Biochemist: The target is a blue (type 1) copper domain-containing protein from Halobacteria: MSSDTHSRRSVLRQSGIGVAGGMSVLAGCLGGLSGSSGPTVTMTGDLRFDPAEVTIESGETVTWENESGAPHTASAYEESLPEDAAYFASGGYESEQAVRQSTSARGFLERGDTYQYTFEVTGTYRYFCLPHEENGMIGAIVVE

The starting minibinder is: DAIAEVRRLLRERADEIARRLDEAAERGTLPPSDVIMALLIVRQMRREGRYDELVRADAEQFLRIVERL

The two are predicted to dock like this:
């Protein structure tokens, strides 16, 4: 009960309530209502990040969500990070070595769990799922 | 079928396997991520009985991990 509330209660109050009056919303398209952070990457039972590659603008937040019964992680390849970029990993680890040596399940997402990260430095961030790296579960975030 | 074999194994020996996974973690005799994943699978079975969510690749890896216990 309590766990799913954290990720869903972010925003609600809609300003644009169908906007009362100024209705030209059709011309505004979806972009006019995008107060949300950024895209969602799904972690699947086929052991993939979907989409495998996502392009975002600097400052956007990616949400990973595990839709499957397979446990998953999302951890950056440290050697391929853009210059000056911070390390990111589910569980909040600060390095790839910490991810690979950890004896804690802290970074593991089970069905319905989410992880979010906000990307500031431009460049391409390659990342992997630790238990499924050998199965090819690898993705990329391209920050422009 | 790897999934059916995991179901049979856990129905019969879940407590034993969990204990040996804990011992492997303490001794460092298996890769940590293997132990964590195997324990999560055991927990999932005990808590909800959700074998239908077990993917085949994970079942195969679980069996390999148990073989090394």
């Amino acid at each position: 009960m309590s766990s799913d509330t954290h990720s869903r209660r972010s925003v609600l109050r809609q300003s644009g309530i169908g906007v009362a009056g100024g209705m030209s919303v059709l011309a505004g398209c979806l972009g006019g209502l995008s107060g949300s952070s950024g895209p969602t990457v799904t972690m699947t039972g086929d052991l993939r990040f979907d989409p495998a590659e996502v392009t975002i603008e600097s400052g956007e937040t990616v949400t990973w969500e595990n839709e499957s019964g397979a446990p998953h992680t999302a951890s950056a390849y440290e050697e391929s990070l853009p210059e000056d970029a911070a390390y990111f990993a589910s569980g909040g680890y600060e390095s790839e070595q910490a991810v690979r040596q950890s004896t804690s399940a802290r970074g593991f997402l089970e069905r319905g769990d989410t992880y979010q990260y906000t990307f500031e430095v431009t460049g391409t961030y390659r990342y992997f799922c630790l238990p499924h790296e050998e199965n090819g579960m690898i993705g990329a975030i391209v920050v422009e | 079928d790897a999934i059916a074999e995991v179901r049979r194994l856990l129905r019969e020996r879940a407590d034993e396997i969990a204990r040996r996974l804990d011992e492997a973690a303490e001794r460092g005799t298996l890769p940590p991520s293997d132990v964590i994943m195997a324990l999560l699978i055991v927990r999932q079975m005990r808590r909800e009985g959700r074998y239908d969510e077990l993917v085949r690749a994970d079942a195969e890896q679980f069996l390999r991990i148990v073989e090394r216990l």

Structural biologist: Every structure and effect here comes from comparing computed models, not from measurement.

Biochemist: True or false: changing the binder's R to H at position 43 and D to L at position 58 strengthens binding.

Structural biologist: False; predicted binding gets much weaker. R43 loses its salt bridge to target E110, and D58 its hydrogen bond to target H132. The binder shifts, bringing H43 against target L130 and breaking polar links to target G69 and R111. The starting design remains the parent sequence.

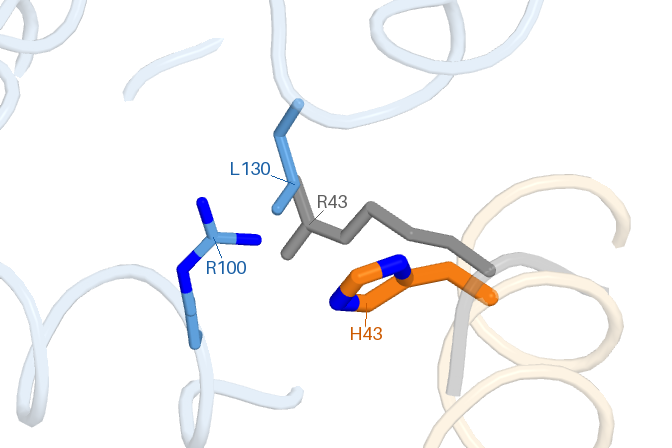
R to H at position 43 near target R100 and L130, with the old binder overlaid on the new pose, the old side chain gray, the new orange and target residues blue. These views use one predicted model apiece and draw its polar contacts as dashes; the text goes by what most predictions agree on, which may be fewer bonds.

Biochemist: How would T to K at position 29 and M to N at position 37 change the interaction?

Structural biologist: They would be expected to weaken it greatly. Loop position 29 makes no lasting contact either way. M37 lies against target P131 and H132, whereas N37 meets target P71 and P131. A polar amide may be poorly suited to those nonpolar rings.

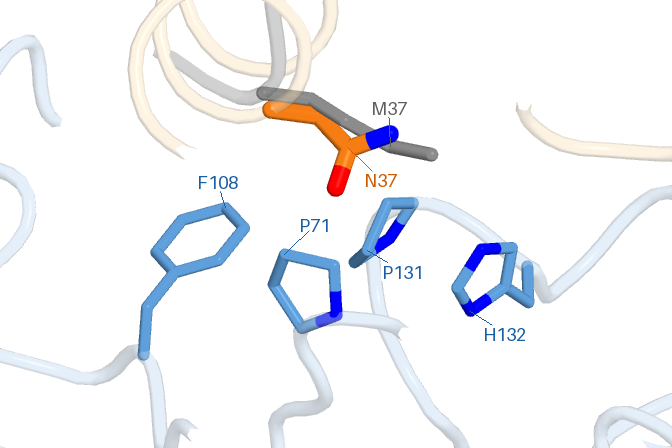
M to N at position 37, with target P71, F108, P131 and H132.

Biochemist: State how S to V at position 33 and D to W at position 58 alter the interaction.

Structural biologist: The modelled interaction is diminished. V33 keeps serine's contact with target L130 and adds P131. W58 spreads over target G69, A70 and P71 but gives up the hydrogen bond to H132, which extra packing may not replace.

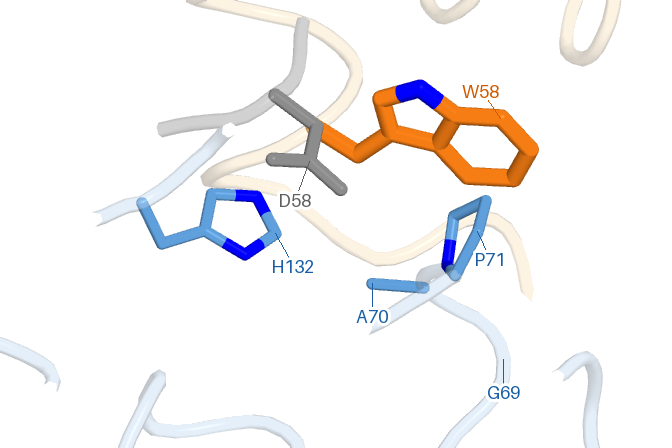
D to W at position 58, with target G69, A70, P71 and H132.

Biochemist: True or false: M to T at position 37 with L to V at position 40 strengthens binding.

Structural biologist: False; predicted binding is essentially unchanged, so neither is kept. T37 loses target H132 but retains P131, and V40 touches target P71 and F108 as leucine does. Binder R64 also gains a salt bridge to target E134, perhaps offsetting the smaller side chains.

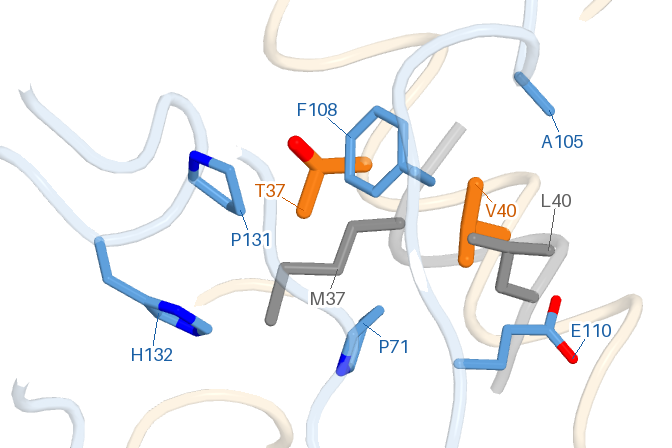
M to T at position 37 and L to V at position 40, with target P71, F108, P131 and H132.

Biochemist: How would P to N at position 32 and R to L at position 43 affect binding?

Structural biologist: They would weaken it sharply, by the prediction. P32 rests on target T103; N32 keeps that contact and hydrogen bonds to the backbone of target Q101 and S102. However, uncharged L43 cannot pair with target E110. Losing that bridge, or proline's rigidity, may outweigh the new bonds.

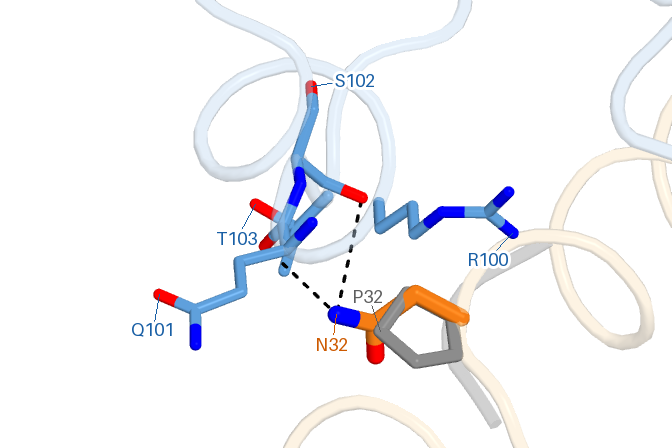
P to N at position 32, with target Q101, S102 and T103.

Biochemist: State what L to I at position 40 and E to G at position 53 do to the interaction.

Structural biologist: The predicted interaction is enhanced, and both substitutions enter the parent sequence. I40 covers the same target residues as leucine, P71 and F108. G53 gives up a salt bridge to target R111 and only grazes the surface, while binder Y51 takes over from Q44 in hydrogen bonding to the target's G69 backbone. Glycine may let the loop settle better, though its effect cannot be separated from isoleucine's.

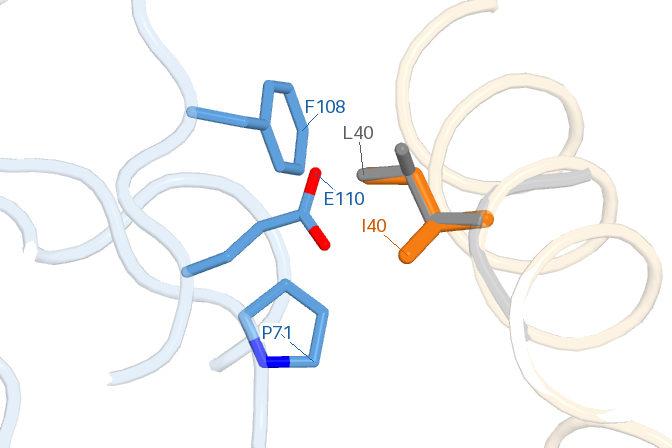
L to I at position 40, with target P71, F108 and E110.

Biochemist: True or false: I to Y at position 36 with D to Q at position 58 improves on this new parent sequence.

Structural biologist: False; computed binding gets far weaker. I36 nestles against target T103, S104, A105 and F108. Tyrosine adds a hydrogen bond to the T103 backbone but loses F108. Q58 still bonds to target H132, so the cost may lie in lost hydrophobic packing or aspartate's missing charge.

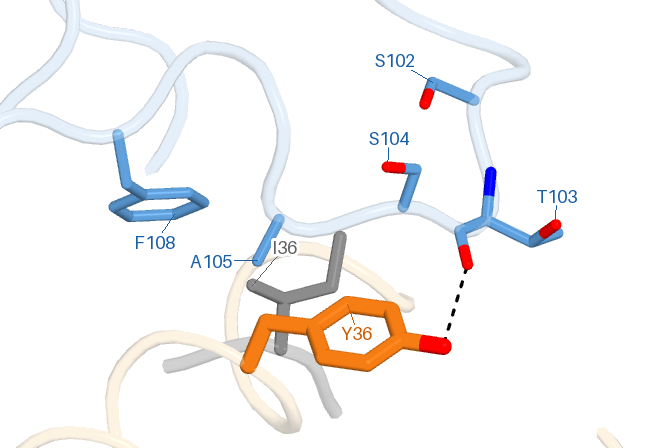
I to Y at position 36, with target T103, S104, A105 and F108.

Biochemist: How would I to Q at position 36 and R to Y at position 43 change the interaction?

Structural biologist: They would weaken it greatly in the model. Q36 hydrogen bonds to the target's T103 backbone but loses A105 and puts a polar group beside F108. Y43 drops the salt bridge to target E110. Binder R47 picks up that partner, apparently without making up the loss.

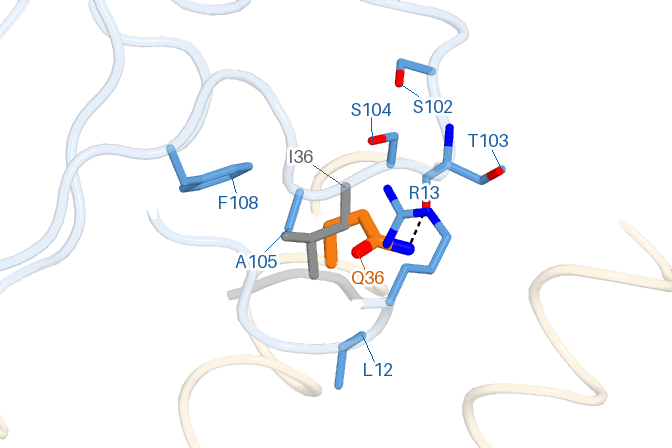
I to Q at position 36, with target T103, S104, A105 and F108.

Biochemist: State how M to G at position 37 and R to L at position 43 alter binding.

Structural biologist: Predicted binding is severely diminished. Methionine's packing against target P71 and P131 disappears, as does the bridge from R43 to target E110, although binder R47 again steps in. Glycine may also destabilize the binder's second helix.

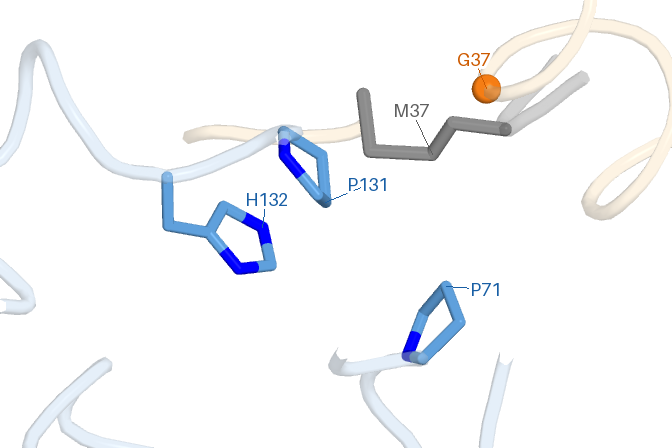
M to G at position 37, with target P71, P131 and H132.

Biochemist: True or false: S to Y at position 33 with I to V at position 40 strengthens binding.

Structural biologist: False; modelled binding falls steeply. Y33 loses serine's contact with target L130, and V40 touches target P71 and E110 but no longer F108. Valine reaches F108 in the fourth round, where it is tolerated, so its effect may depend on its neighbours.

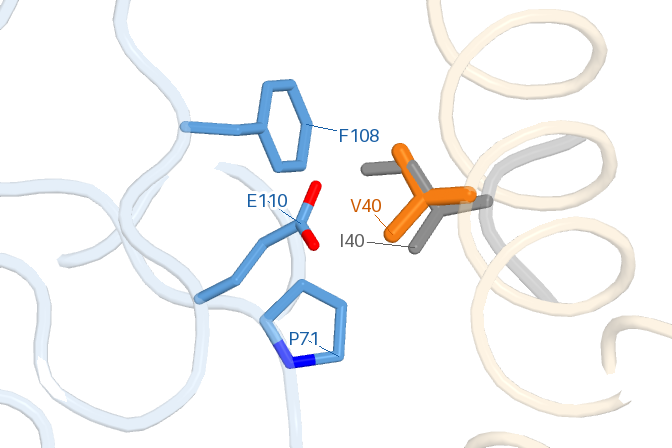
I to V at position 40, with target P71, F108 and E110.

Biochemist: How would S to Y at position 33 act together with G to H at position 53?

Structural biologist: The pair would be expected to weaken binding. Here Y33 keeps the contact with target L130, and H53 leans on target R111, which glycine only brushes. These contacts do not explain the decline.

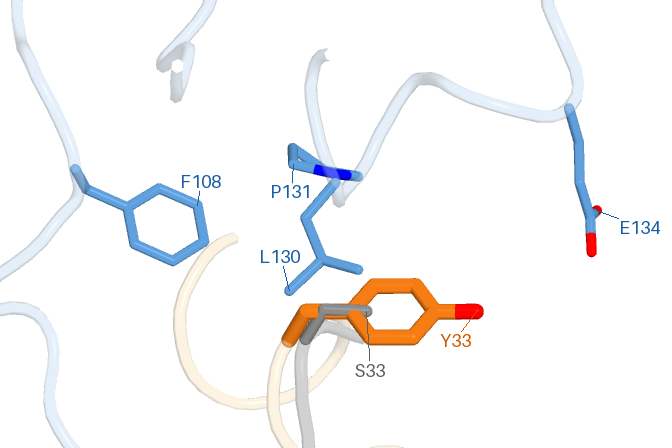
S to Y at position 33, with target F108, L130, P131 and E134.

Biochemist: State how S to T at position 33 and D to A at position 58 alter the interaction.

Structural biologist: The computed interaction is greatly diminished. T33 meets target L130 as serine does, but A58 cannot hydrogen bond to target H132. The bonds from binder Q44 to target E110 and binder Y51 to target G69 also vanish, suggesting that D58 may help position the wider interface.

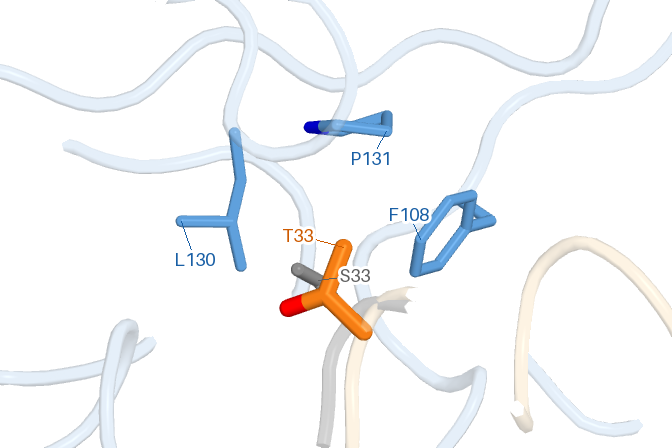
S to T at position 33, with target F108, L130 and P131.

Biochemist: True or false: M to A at position 37 with Q to Y at position 44 strengthens binding.

Structural biologist: False; predicted binding is about the same, and the parent sequence stays. A37 loses target P71 and only skims P131. Y44 trades a hydrogen bond to target E110 for packing against P71 and E110, perhaps covering some of the surface that methionine vacates.

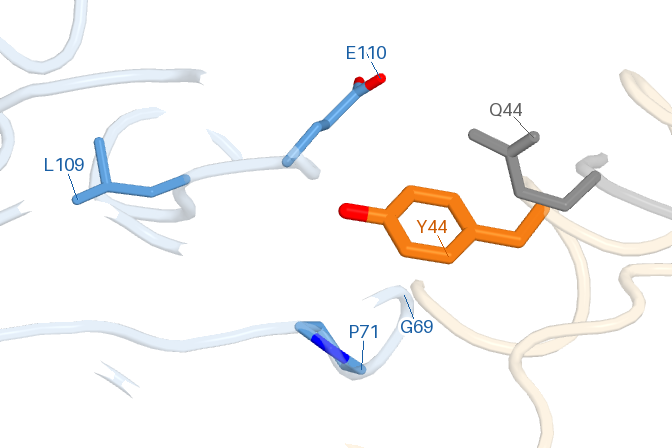
Q to Y at position 44, with target P71 and E110.

Biochemist: How would P to G at position 32 and I to R at position 40 change the interaction?

Structural biologist: They would weaken it drastically, according to the model. G32 retains little of proline's contact with target T103. R40 leaves target F108, bonds to the G69 backbone and pairs with E110, while binder R43 and Q44 lose their links to that glutamate. The new arginine seems to compete with its own neighbours.

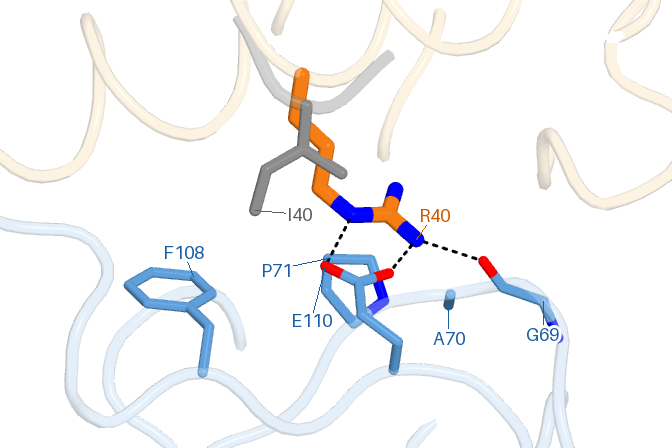
I to R at position 40, with target G69, P71, F108 and E110.

Biochemist: State the effect of P to L at position 32 and D to N at position 58.

Structural biologist: The predicted interaction is much diminished, and the binder docks differently. Position 32 moves from target T103 to P71 and E110, and N58 has no stable contact in place of the bond to target H132. Either substitution could drive the rearrangement.

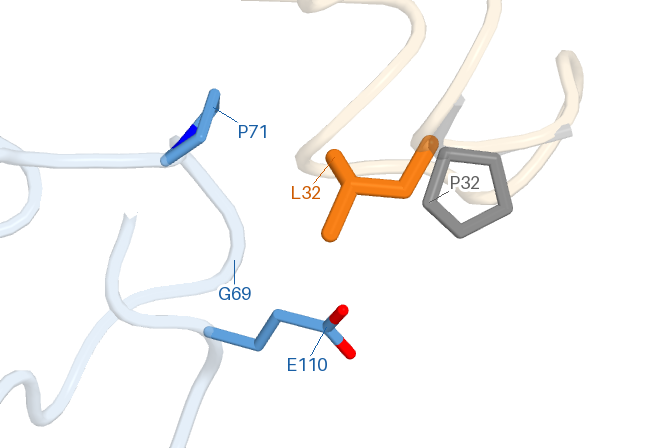
P to L at position 32, with the old binder overlaid on the new pose beside target G69, P71 and E110.

Biochemist: True or false: S to V at position 33 with V to P at position 55 strengthens binding.

Structural biologist: True, predicted binding improves, and both are kept. V33 extends from target L130 to P131, P55 extends from target A70 to L47, and the backbone of binder D52 gains a hydrogen bond to target R111. Both side chains plausibly suit these nonpolar patches, and proline may steady the loop, but neither can be credited alone.

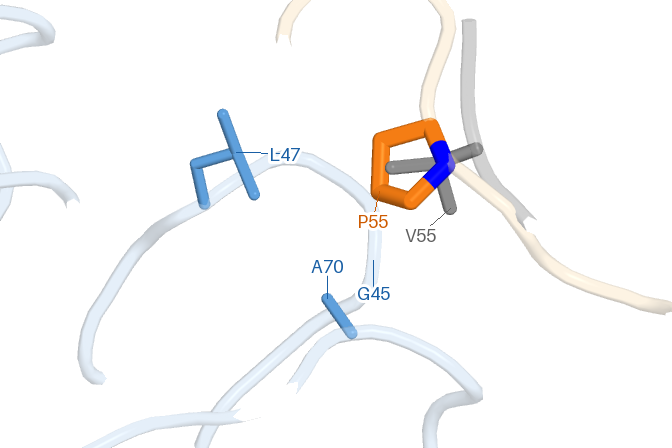
V to P at position 55, with target G45, L47 and A70.

Biochemist: Which design comes out best overall?

Structural biologist: The predictions favor the one carrying V33, I40, G53 and P55: DAIAEVRRLLRERADEIARRLDEAAERGTLPPVDVIMALIIVRQMRREGRYDGLPRADAEQFLRIVERL

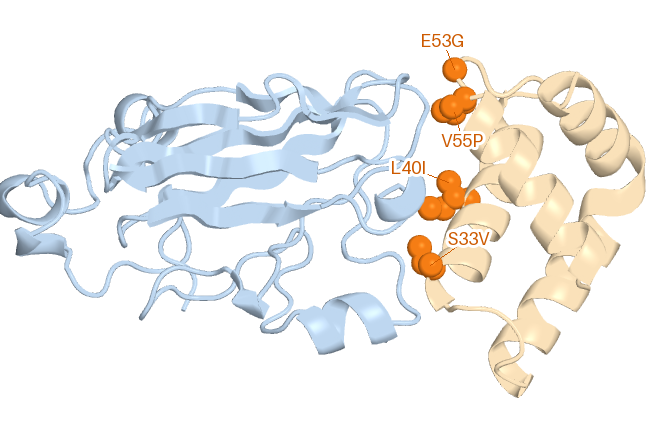
The whole final complex, with the target pale blue, the binder pale orange and side chains that differ from the start as orange spheres.

Biochemist: What does this target want from a binder?

Structural biologist: The substitutions come in pairs, so individual preferences are inferences. The predictions favor a nonpolar face on the binder's second helix: P32 against target T103, V33 against target L130 and P131, and I36 and I40 around target F108. Binder M37 joins this patch but is more negotiable, since pairs containing threonine or alanine there hold level, while those with asparagine or glycine fare badly.

Around that face, they favor positively charged R43 paired with target E110, and the short, acidic D58 hydrogen bonded to target H132. Every round replacing either lowers predicted binding. In the binder's loop, they favor G53 and P55, with Y51 and D52 bonding to target G69 and R111, respectively.

They argue against replacing the binder's P32, putting bulky tyrosine at position 33, or trading hydrophobic side chains at positions 36 and 40 for polar ones, even when those make new hydrogen bonds.